The binder covers a largely helical surface of a DUF4296 domain-containing protein from Cytophagales. Part of this surface is hydrophobic, made of leucine, valine, methionine and tyrosine side chains, and part is rich in charged and polar groups. The binder is a 69-residue minibinder that meets it with helices 1 and 3 and the loop after helix 1.

Target sequence: MVEVLIEVHVLEAKVKKLYLSRDSSKVVYNHYEKMLFDDLGISQEQYTESLAFYVDQIDQMQGIYDQVVDSLLDRQKSGNVNSGNIN

Starting binder sequence: SQEEKLAILITIPETVADSLDDPDSPLAREASALAAHAKRNGATAAERKRILKLIVKLLIVRSKDRMAQ

Backbone model:
């Protein structure tokens, strides 16, 4: 779950830096999200079911997001936010 | 720093809410309100837990919107 959420939020940041319209950003995000889930070996349904499990598990969610936020900050410091390197 | 981590944490619900099919839903409005409050005042431990739960709820809505398409 941690790795999935890290990559999801990284993708969000990459798309945000493209400065597209709202509708275009959704199309780009949805496209690369499918590729991300395929690469990680999970389905959209499995992802949703995992989220639903954690919505009522606040202590586990804190542990997950502590790691996610740490990783996002490290990526931000490491070379930064021009993580628009899609290729 | 804890301030940098908080900034990341409060940016996520704004970004997810803006990406929903309905960015003006009650849940999306709650995300904007909590983010604005946290930016002005910081977030207590209880407020951070509310933000986390809100993030998960927003992610579920976005994922279900995708499956409905």
């Amino acid at each position: 779950m941690v790795e999935v959420l890290i990559e999801v939020h990284v993708l969000e940041a990459k798309v945000k830096k493209l400065y597209l319209s709202r509708d275009s950003s959704k199309v780009v995000y949805n496209h690369y999200e499918k590729m991300l889930f395929d690469d990680l070996g999970i389905s959209q349904e499995q992802y949703t079911e995992s989220l639903a499990f954690y919505v009522d598990q606040i202590d586990q969610m804190q542990g997950i997001y502590d790691q996610v936020v740490d990783s996002l900050l490290d990526r931000q410091k490491s070379g930064n936010v021009n993580s628009g390197n899609i290729n | 720093s804890q301030e940098e981590k908080l900034a990341i944490l409060i940016t996520i619900p704004e970004t997810v809410a803006d990406s929903l099919d309905d960015p003006d839903s009650p849940l999306a409005r709650e995300a904007s309100a909590l983010a604005a409050h946290a930016k002005r005042n910081g977030a207590t431990a209880a407020e951070r837990k509310r933000i986390l739960k809100l993030i998960v709820k927003l992610l579920i809505v976005r994922s279900k919107d995708r499956m409905a398409q």

All structures and outcomes here are computed predictions, and none comes from an experiment. Each step makes one or more substitutions in the running best, which at first is the starting binder.

The first step is R62M, in helix 3. The binder's R62 forms a salt bridge with target E12, and it both lies against and hydrogen-bonds to target Y29. In the computational screen, R62M is predicted to weaken binding. Methionine still touches Y29, as the binder's R66 now does too, but the salt bridge and hydrogen bond are gone. Nonpolar contact alone seems a poor replacement for them, and the substitution is dropped.

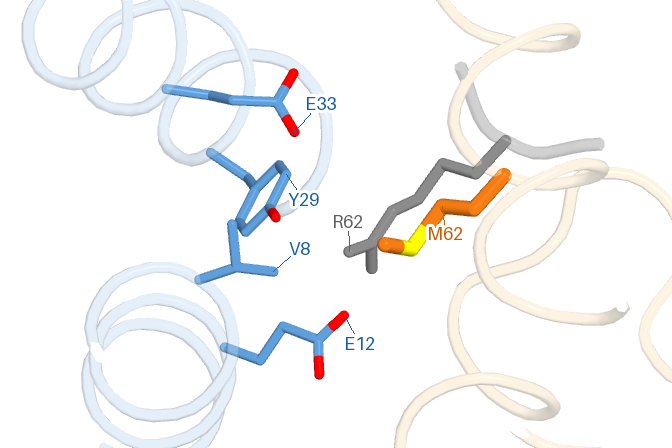
R62M beside target V8, E12, Y29 and E33, with the old side chain in gray, the new one in orange and target residues in blue. Dashes in these pictures mark polar contacts in a single prediction; the text goes by what most predictions agree on, which may be fewer bonds.

R62I replaces the same arginine, the partner of target E12 and Y29, with a short, branched side chain. The binder's predicted affinity falls. Isoleucine makes no lasting contact with the target, probably for lack of reach. Binder V16 now touches target E12 and binder D18 pairs with target K16, but these gains apparently do not compensate, so the starting binder stays.

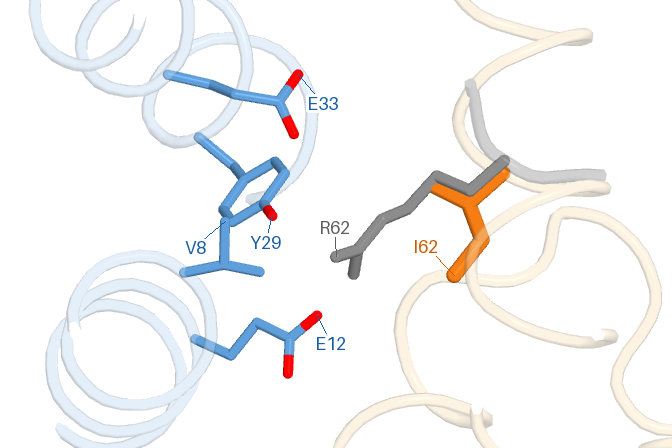
R62I, with target V8, E12, Y29 and E33.

E3P/K5R/R66N alters both ends of the binder. In helix 1, E3 has no steady partner, while K5 lies against target V69 and L73 and pairs with D70. In helix 3, R66 hydrogen-bonds to target N30, touches Q44 and forms a salt bridge with E33. With these substitutions, the binder is predicted to grip the target better, and it becomes the running best. P3 stays off the interface, and R5 keeps V69 and D70 but leaves L73. The shorter, neutral N66 rests on N30 and hydrogen-bonds to E33, while binder R62 adds close contact with target E12. The gain cannot be assigned to any one substitution.

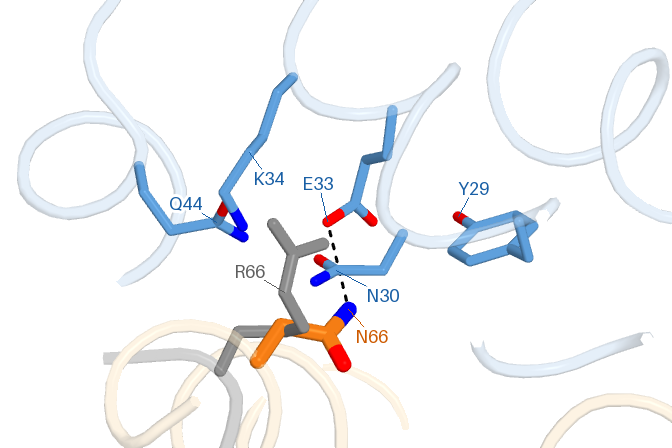
R66N, with target Y29, N30, E33, K34 and Q44.

I60V/R62K makes conservative changes in helix 3, where I60 touches target L51 and R62 engages target E12 and Y29. When the pair is introduced, the computed verdict is impaired binding, and neither is kept. V60 still reaches L51. K62 retains the salt bridge and touches Y29, but loses the hydrogen bond to Y29 and the packing against E12. This suggests that arginine's broad guanidinium group supplies more than charge, although the valine may share the blame.

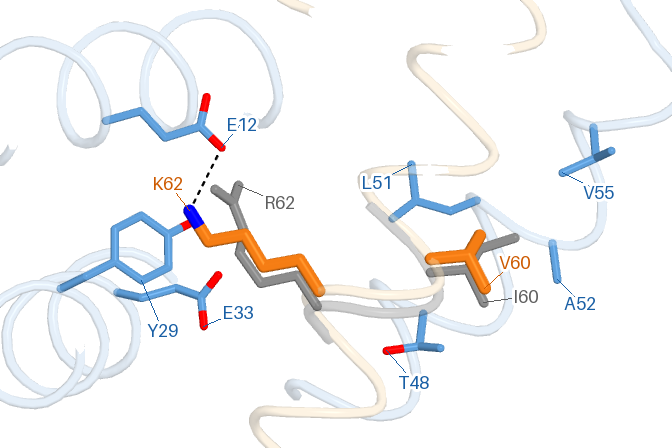
R62K and I60V, with target residues including E12, Y29, L51 and V55.

I12V/L59A shortens two hydrophobic side chains: I12 in helix 1, which lies against target H9, and L59 in helix 3, which lies against target L51. Relative to the running best, the variant reduces predicted binding and is set aside. V12 holds on to H9, whereas A59 only grazes target Y47 and L51. An underfilled space at position 59 is a plausible cause, though it is not tested alone.

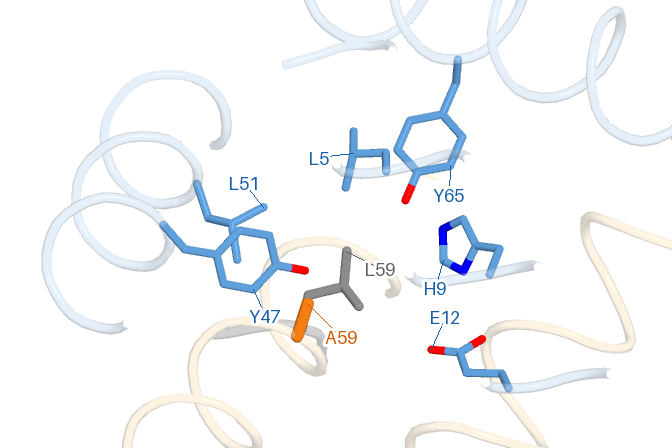
L59A, with target L5, H9, E12, Y47, L51 and Y65.

D21N/I60V neutralizes the loop aspartate that pairs with target K26 and trims the isoleucine touching target L51. In the screen, it is predicted to leave binding about unchanged, so the running best stands. N21 hydrogen-bonds to K26, and V60 keeps L51. A neutral polar partner seems adequate for that lysine, and the tolerance of valine here points to R62K as the likelier cause of the earlier loss.

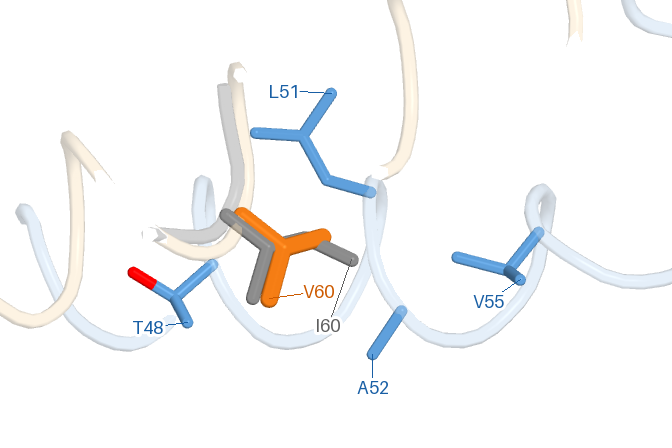
I60V, with target T48, L51, A52 and V55.

V56I adds a carbon to a helix 3 residue nestled among target L51, V55 and M61. The binder's modelled affinity holds steady, and valine is retained. Isoleucine meets the same residues, so this hydrophobic patch appears to accept the extra bulk without rewarding it.

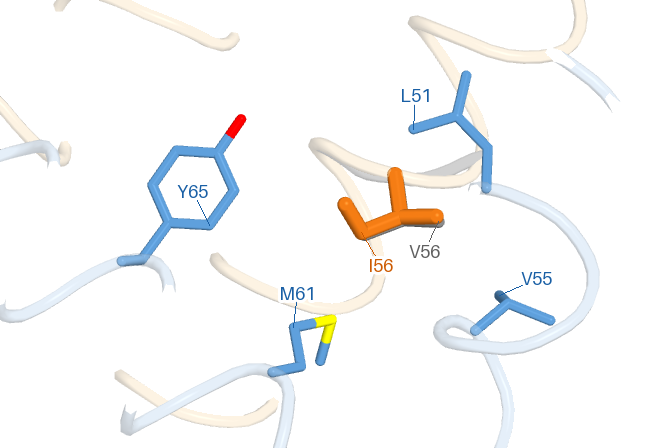
V56I, with target L51, V55, M61 and Y65.

L20F puts an aromatic ring in the binder's loop, where L20 has a backbone hydrogen bond with target R22. With L20F, the binder is expected to grip the target less well, and the change is discarded. F20 only brushes R22, the hydrogen bond disappears, and binder D21 comes near the like-charged target D23. Farther away, binder E4 loses its salt bridge to target K77, and binder K57 leaves target V55. The ring may displace the loop and shift how the binder sits.

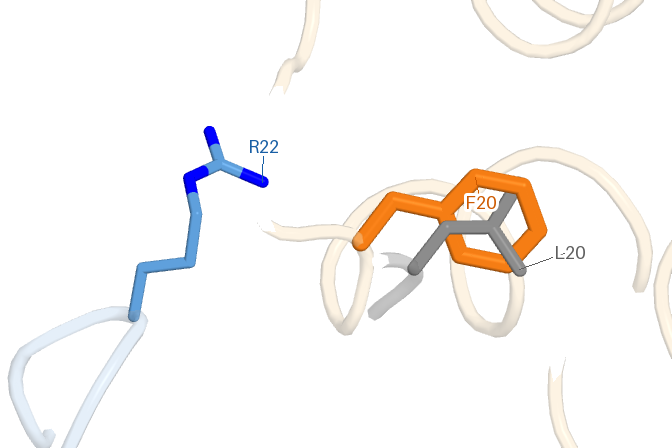
L20F, with target R22.

K39R/D65E makes charge-preserving swaps in helices 2 and 3 respectively, at positions with no steady hold on the target. Once they are introduced, the predicted verdict for binding is improvement, and both are carried forward. Neither new side chain makes a lasting target contact, so the contacts do not explain the result. Glutamate generally suits a helix better than aspartate, which could help the binder's own fold.

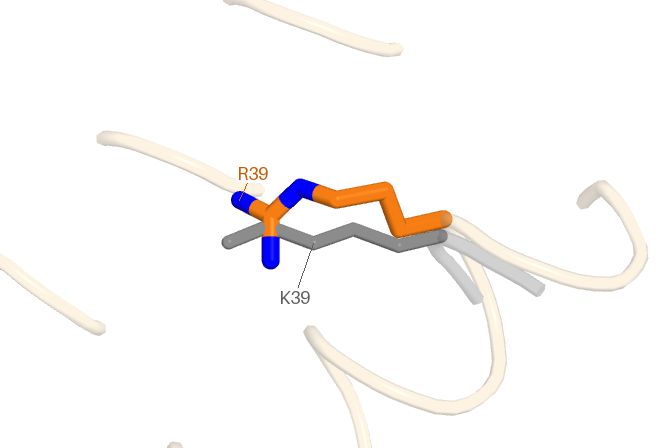
K39R, with no target residue close enough to be drawn.

A45P places proline early in helix 3, at an alanine that does not engage the target. What this variant does to computed binding is essentially nothing, and it is not adopted. Proline also stays clear of the target, and its rigid backbone is probably tolerated this near the start of a helix.

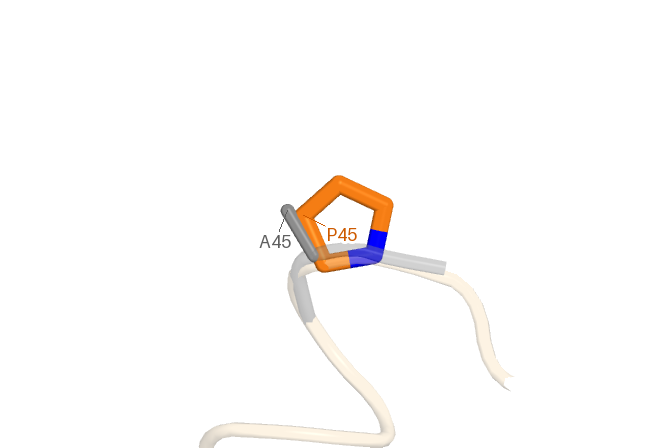
A45P, with no target residue near enough to show.

L59M gives a longer, more flexible side chain to the helix 3 position that touches target L51. The screen predicts about the same binding, and leucine stays. Methionine keeps L51 and reaches target L5, and binder I60 gains target A52, but binder I55 loses target Y65. These small hydrophobic gains and losses may cancel.

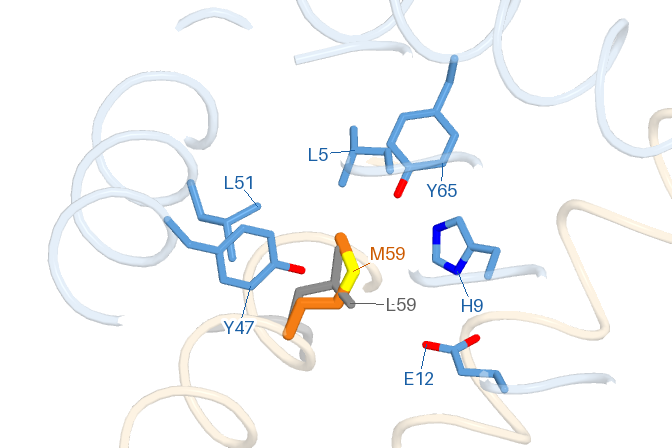
L59M, with target L5, H9, E12, Y47, L51 and Y65.

L20P/L52M/L59I replaces three binder leucines. L20 has the backbone hydrogen bond with target R22, L52 in helix 3 lies against target Q62 and Y65, and L59 touches target L51. Predicted affinity falls sharply, and the running best is unchanged. The new residues keep all those contacts, and I59 adds target Y47. Elsewhere, binder K53 loses its salt bridge to target D56, but the contacts hardly account for so large a drop. Proline may strain the loop, or the β-branched isoleucine may fit the helix poorly.

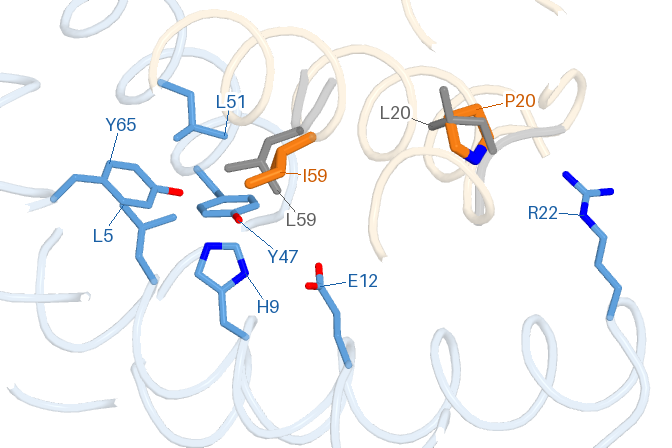
L59I and L20P, with target residues including H9, R22, Y47 and L51.

I8Y/L59I combines the same change beside target L51 with one in helix 1, where I8 fits among target V69, L72, L73 and I86. With this pair, the modelled grip is far worse, and neither is kept. Y8 retains only L72 and L73, binder E4 loses L73, and I59 again touches Y47 and L51. Tyrosine may be too bulky for this aliphatic patch. However, L59I is present in both this large loss and the previous one, so I8Y cannot be blamed alone.

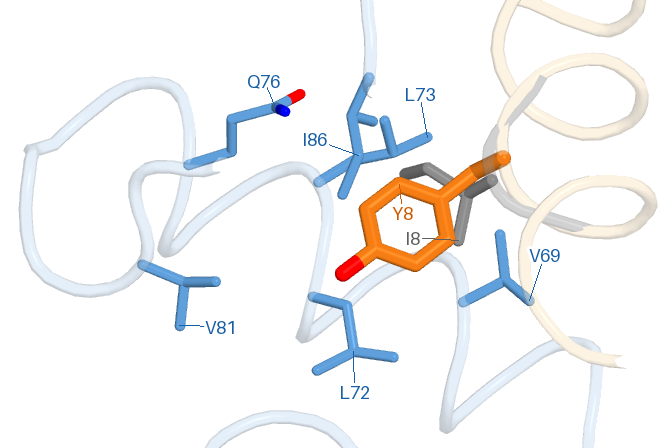
I8Y, with target V69, L72, L73, Q76, V81 and I86.

L20A/R62I changes the loop residue bonded to target R22 and the arginine that engages target E12 and Y29. If both are introduced, the computed verdict is severe impairment, so the running best remains. A20 preserves the backbone hydrogen bond, but I62 again has no stable partner. Losing the arginine's interactions probably explains much of the drop, and the smaller loop residue may add to it.

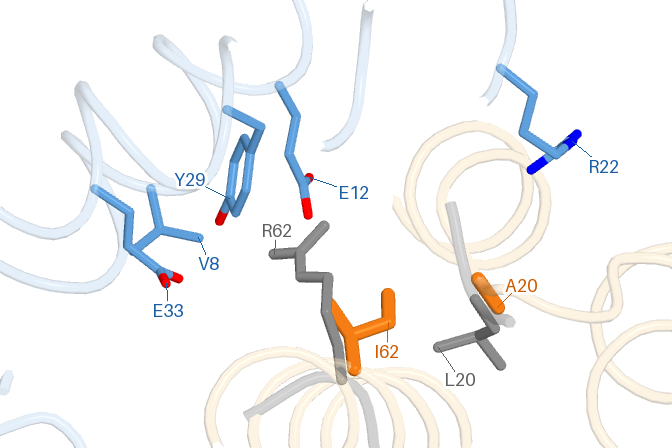
R62I and L20A, with target V8, E12, R22, Y29 and E33.

R62Y offers target E12 and Y29 an aromatic ring and a hydroxyl in place of the arginine. Relative to the running best, it reduces predicted binding and is dropped. Y62 lies against target K26 and Y29 but no longer engages E12. Binder D18 and E65 gain salt bridges to target K16 and K26 respectively, while binder S63 and N66 lose hydrogen bonds to target Q44 and E33. Like every other replacement here, tyrosine fails to bond with both E12 and Y29, which is likely what favors arginine.

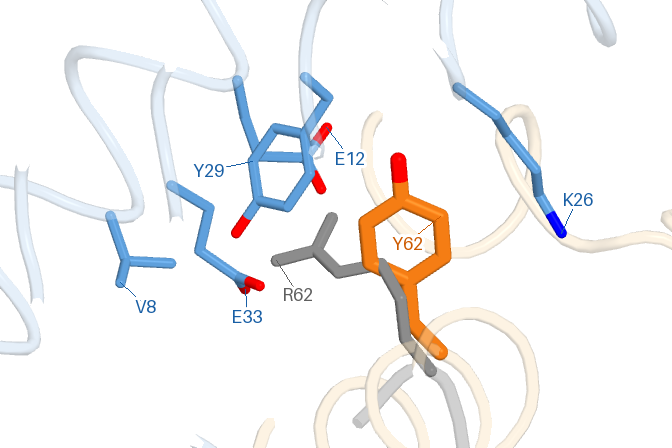
R62Y, with target V8, E12, K26, Y29 and E33.

D18S/L20A/D21S shrinks three side chains at the end of helix 1 and in the loop. D18 and L20 have backbone hydrogen bonds with target R22, and D21 pairs with target K26. In the screen, the set is predicted to weaken binding greatly, and it is discarded. All those bonds give way to glancing contacts. Although the substitutions cannot be separated, the original side chains may together hold the backbone in the shape that R22 requires.

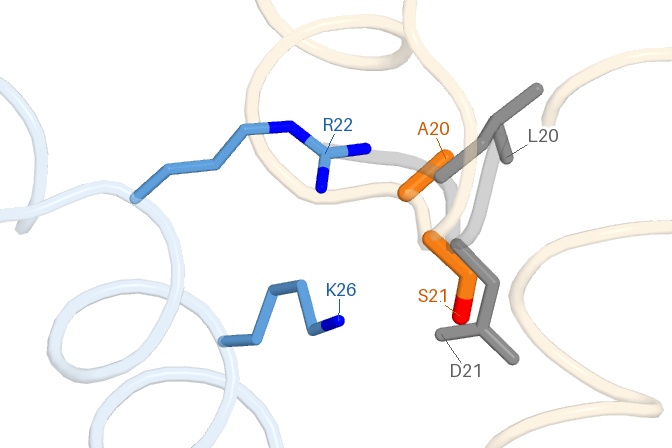
D21S and L20A, with target R22 and K26.

P13A replaces a proline inside helix 1 that has no steady target contact. Through this substitution the binder's predicted affinity rises, and the variant becomes the running best. Alanine does not engage the target either. However, binder L9, K49 and L52 gain contacts with target V69, Q62 and I58 respectively, while binder I55 loses target Y65. Proline interrupts a helix's backbone hydrogen bonds, so alanine probably gives a more regular helix that seats the binder better.

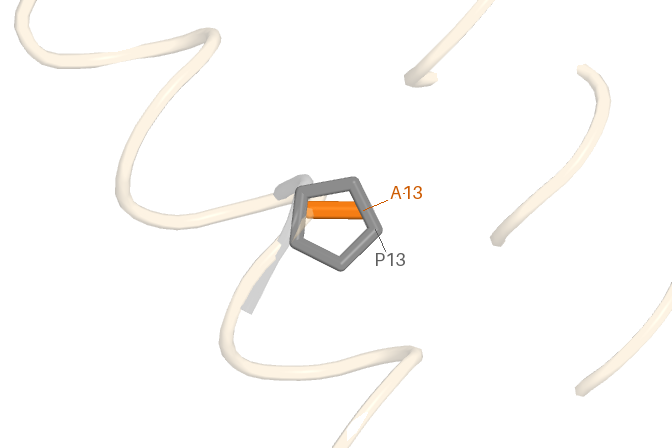
P13A, with no target residue within drawing distance.

R5Y changes a helix 1 arginine that now forms salt bridges with target D66 and D70 and touches V69. With R5Y, the binder is predicted to grip about as well as before, and arginine is retained. Tyrosine hydrogen-bonds to D66 and keeps V69, although binder L9 loses its own contact with V69. The salt bridges here appear dispensable when a hydrogen bond and nonpolar contact are available.

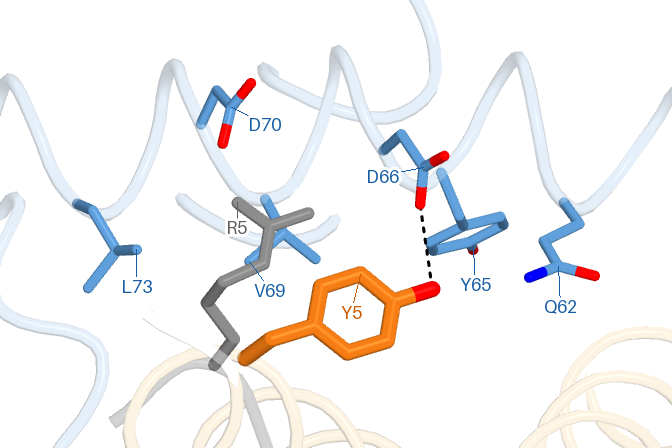
R5Y, with target Q62, Y65, D66, V69, D70 and L73.

The best design overall carries E3P/K5R/P13A/K39R/D65E/R66N. It is predicted to bind far better than the starting binder, and its interface is modelled with confidence.

Final binder sequence: SQPERLAILITIAETVADSLDDPDSPLAREASALAAHARRNGATAAERKRILKLIVKLLIVRSKENMAQ

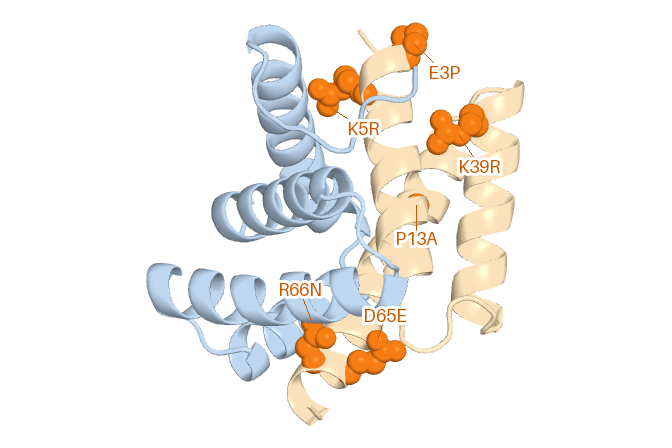
The final complex, with the target in pale blue, the binder in pale orange and the side chains that differ from the start as orange spheres.

The predictions favor a binder that combines aliphatic packing with two polar anchors. The clearest anchor is arginine at binder position 62, bonded to both target E12 and Y29; no variant with methionine, isoleucine, lysine or tyrosine there matches it. The other is the segment containing binder D18, L20 and D21, which holds target R22 through backbone hydrogen bonds and offers target K26 a polar partner. Asparagine seems acceptable at 21, but every variant that replaces L20 fares worse.

For packing, the models favor medium-sized hydrophobic side chains: binder I8 against target V69, L72 and L73, valine or isoleucine at 56 and 60 around target L51, and leucine or methionine at 59. Binder L52 covers target I58, M61, Q62 and Y65, though its needs are not tested in isolation. Position 5 accepts arginine or tyrosine, and asparagine serves at 66. Tyrosine at 8 and alanine or isoleucine at 59 are best avoided, with the caution that each appears only alongside other substitutions. Positions outside the interface matter too: the predictions favor alanine over proline in the middle of helix 1, and R39 together with E65, while the anchors are left intact.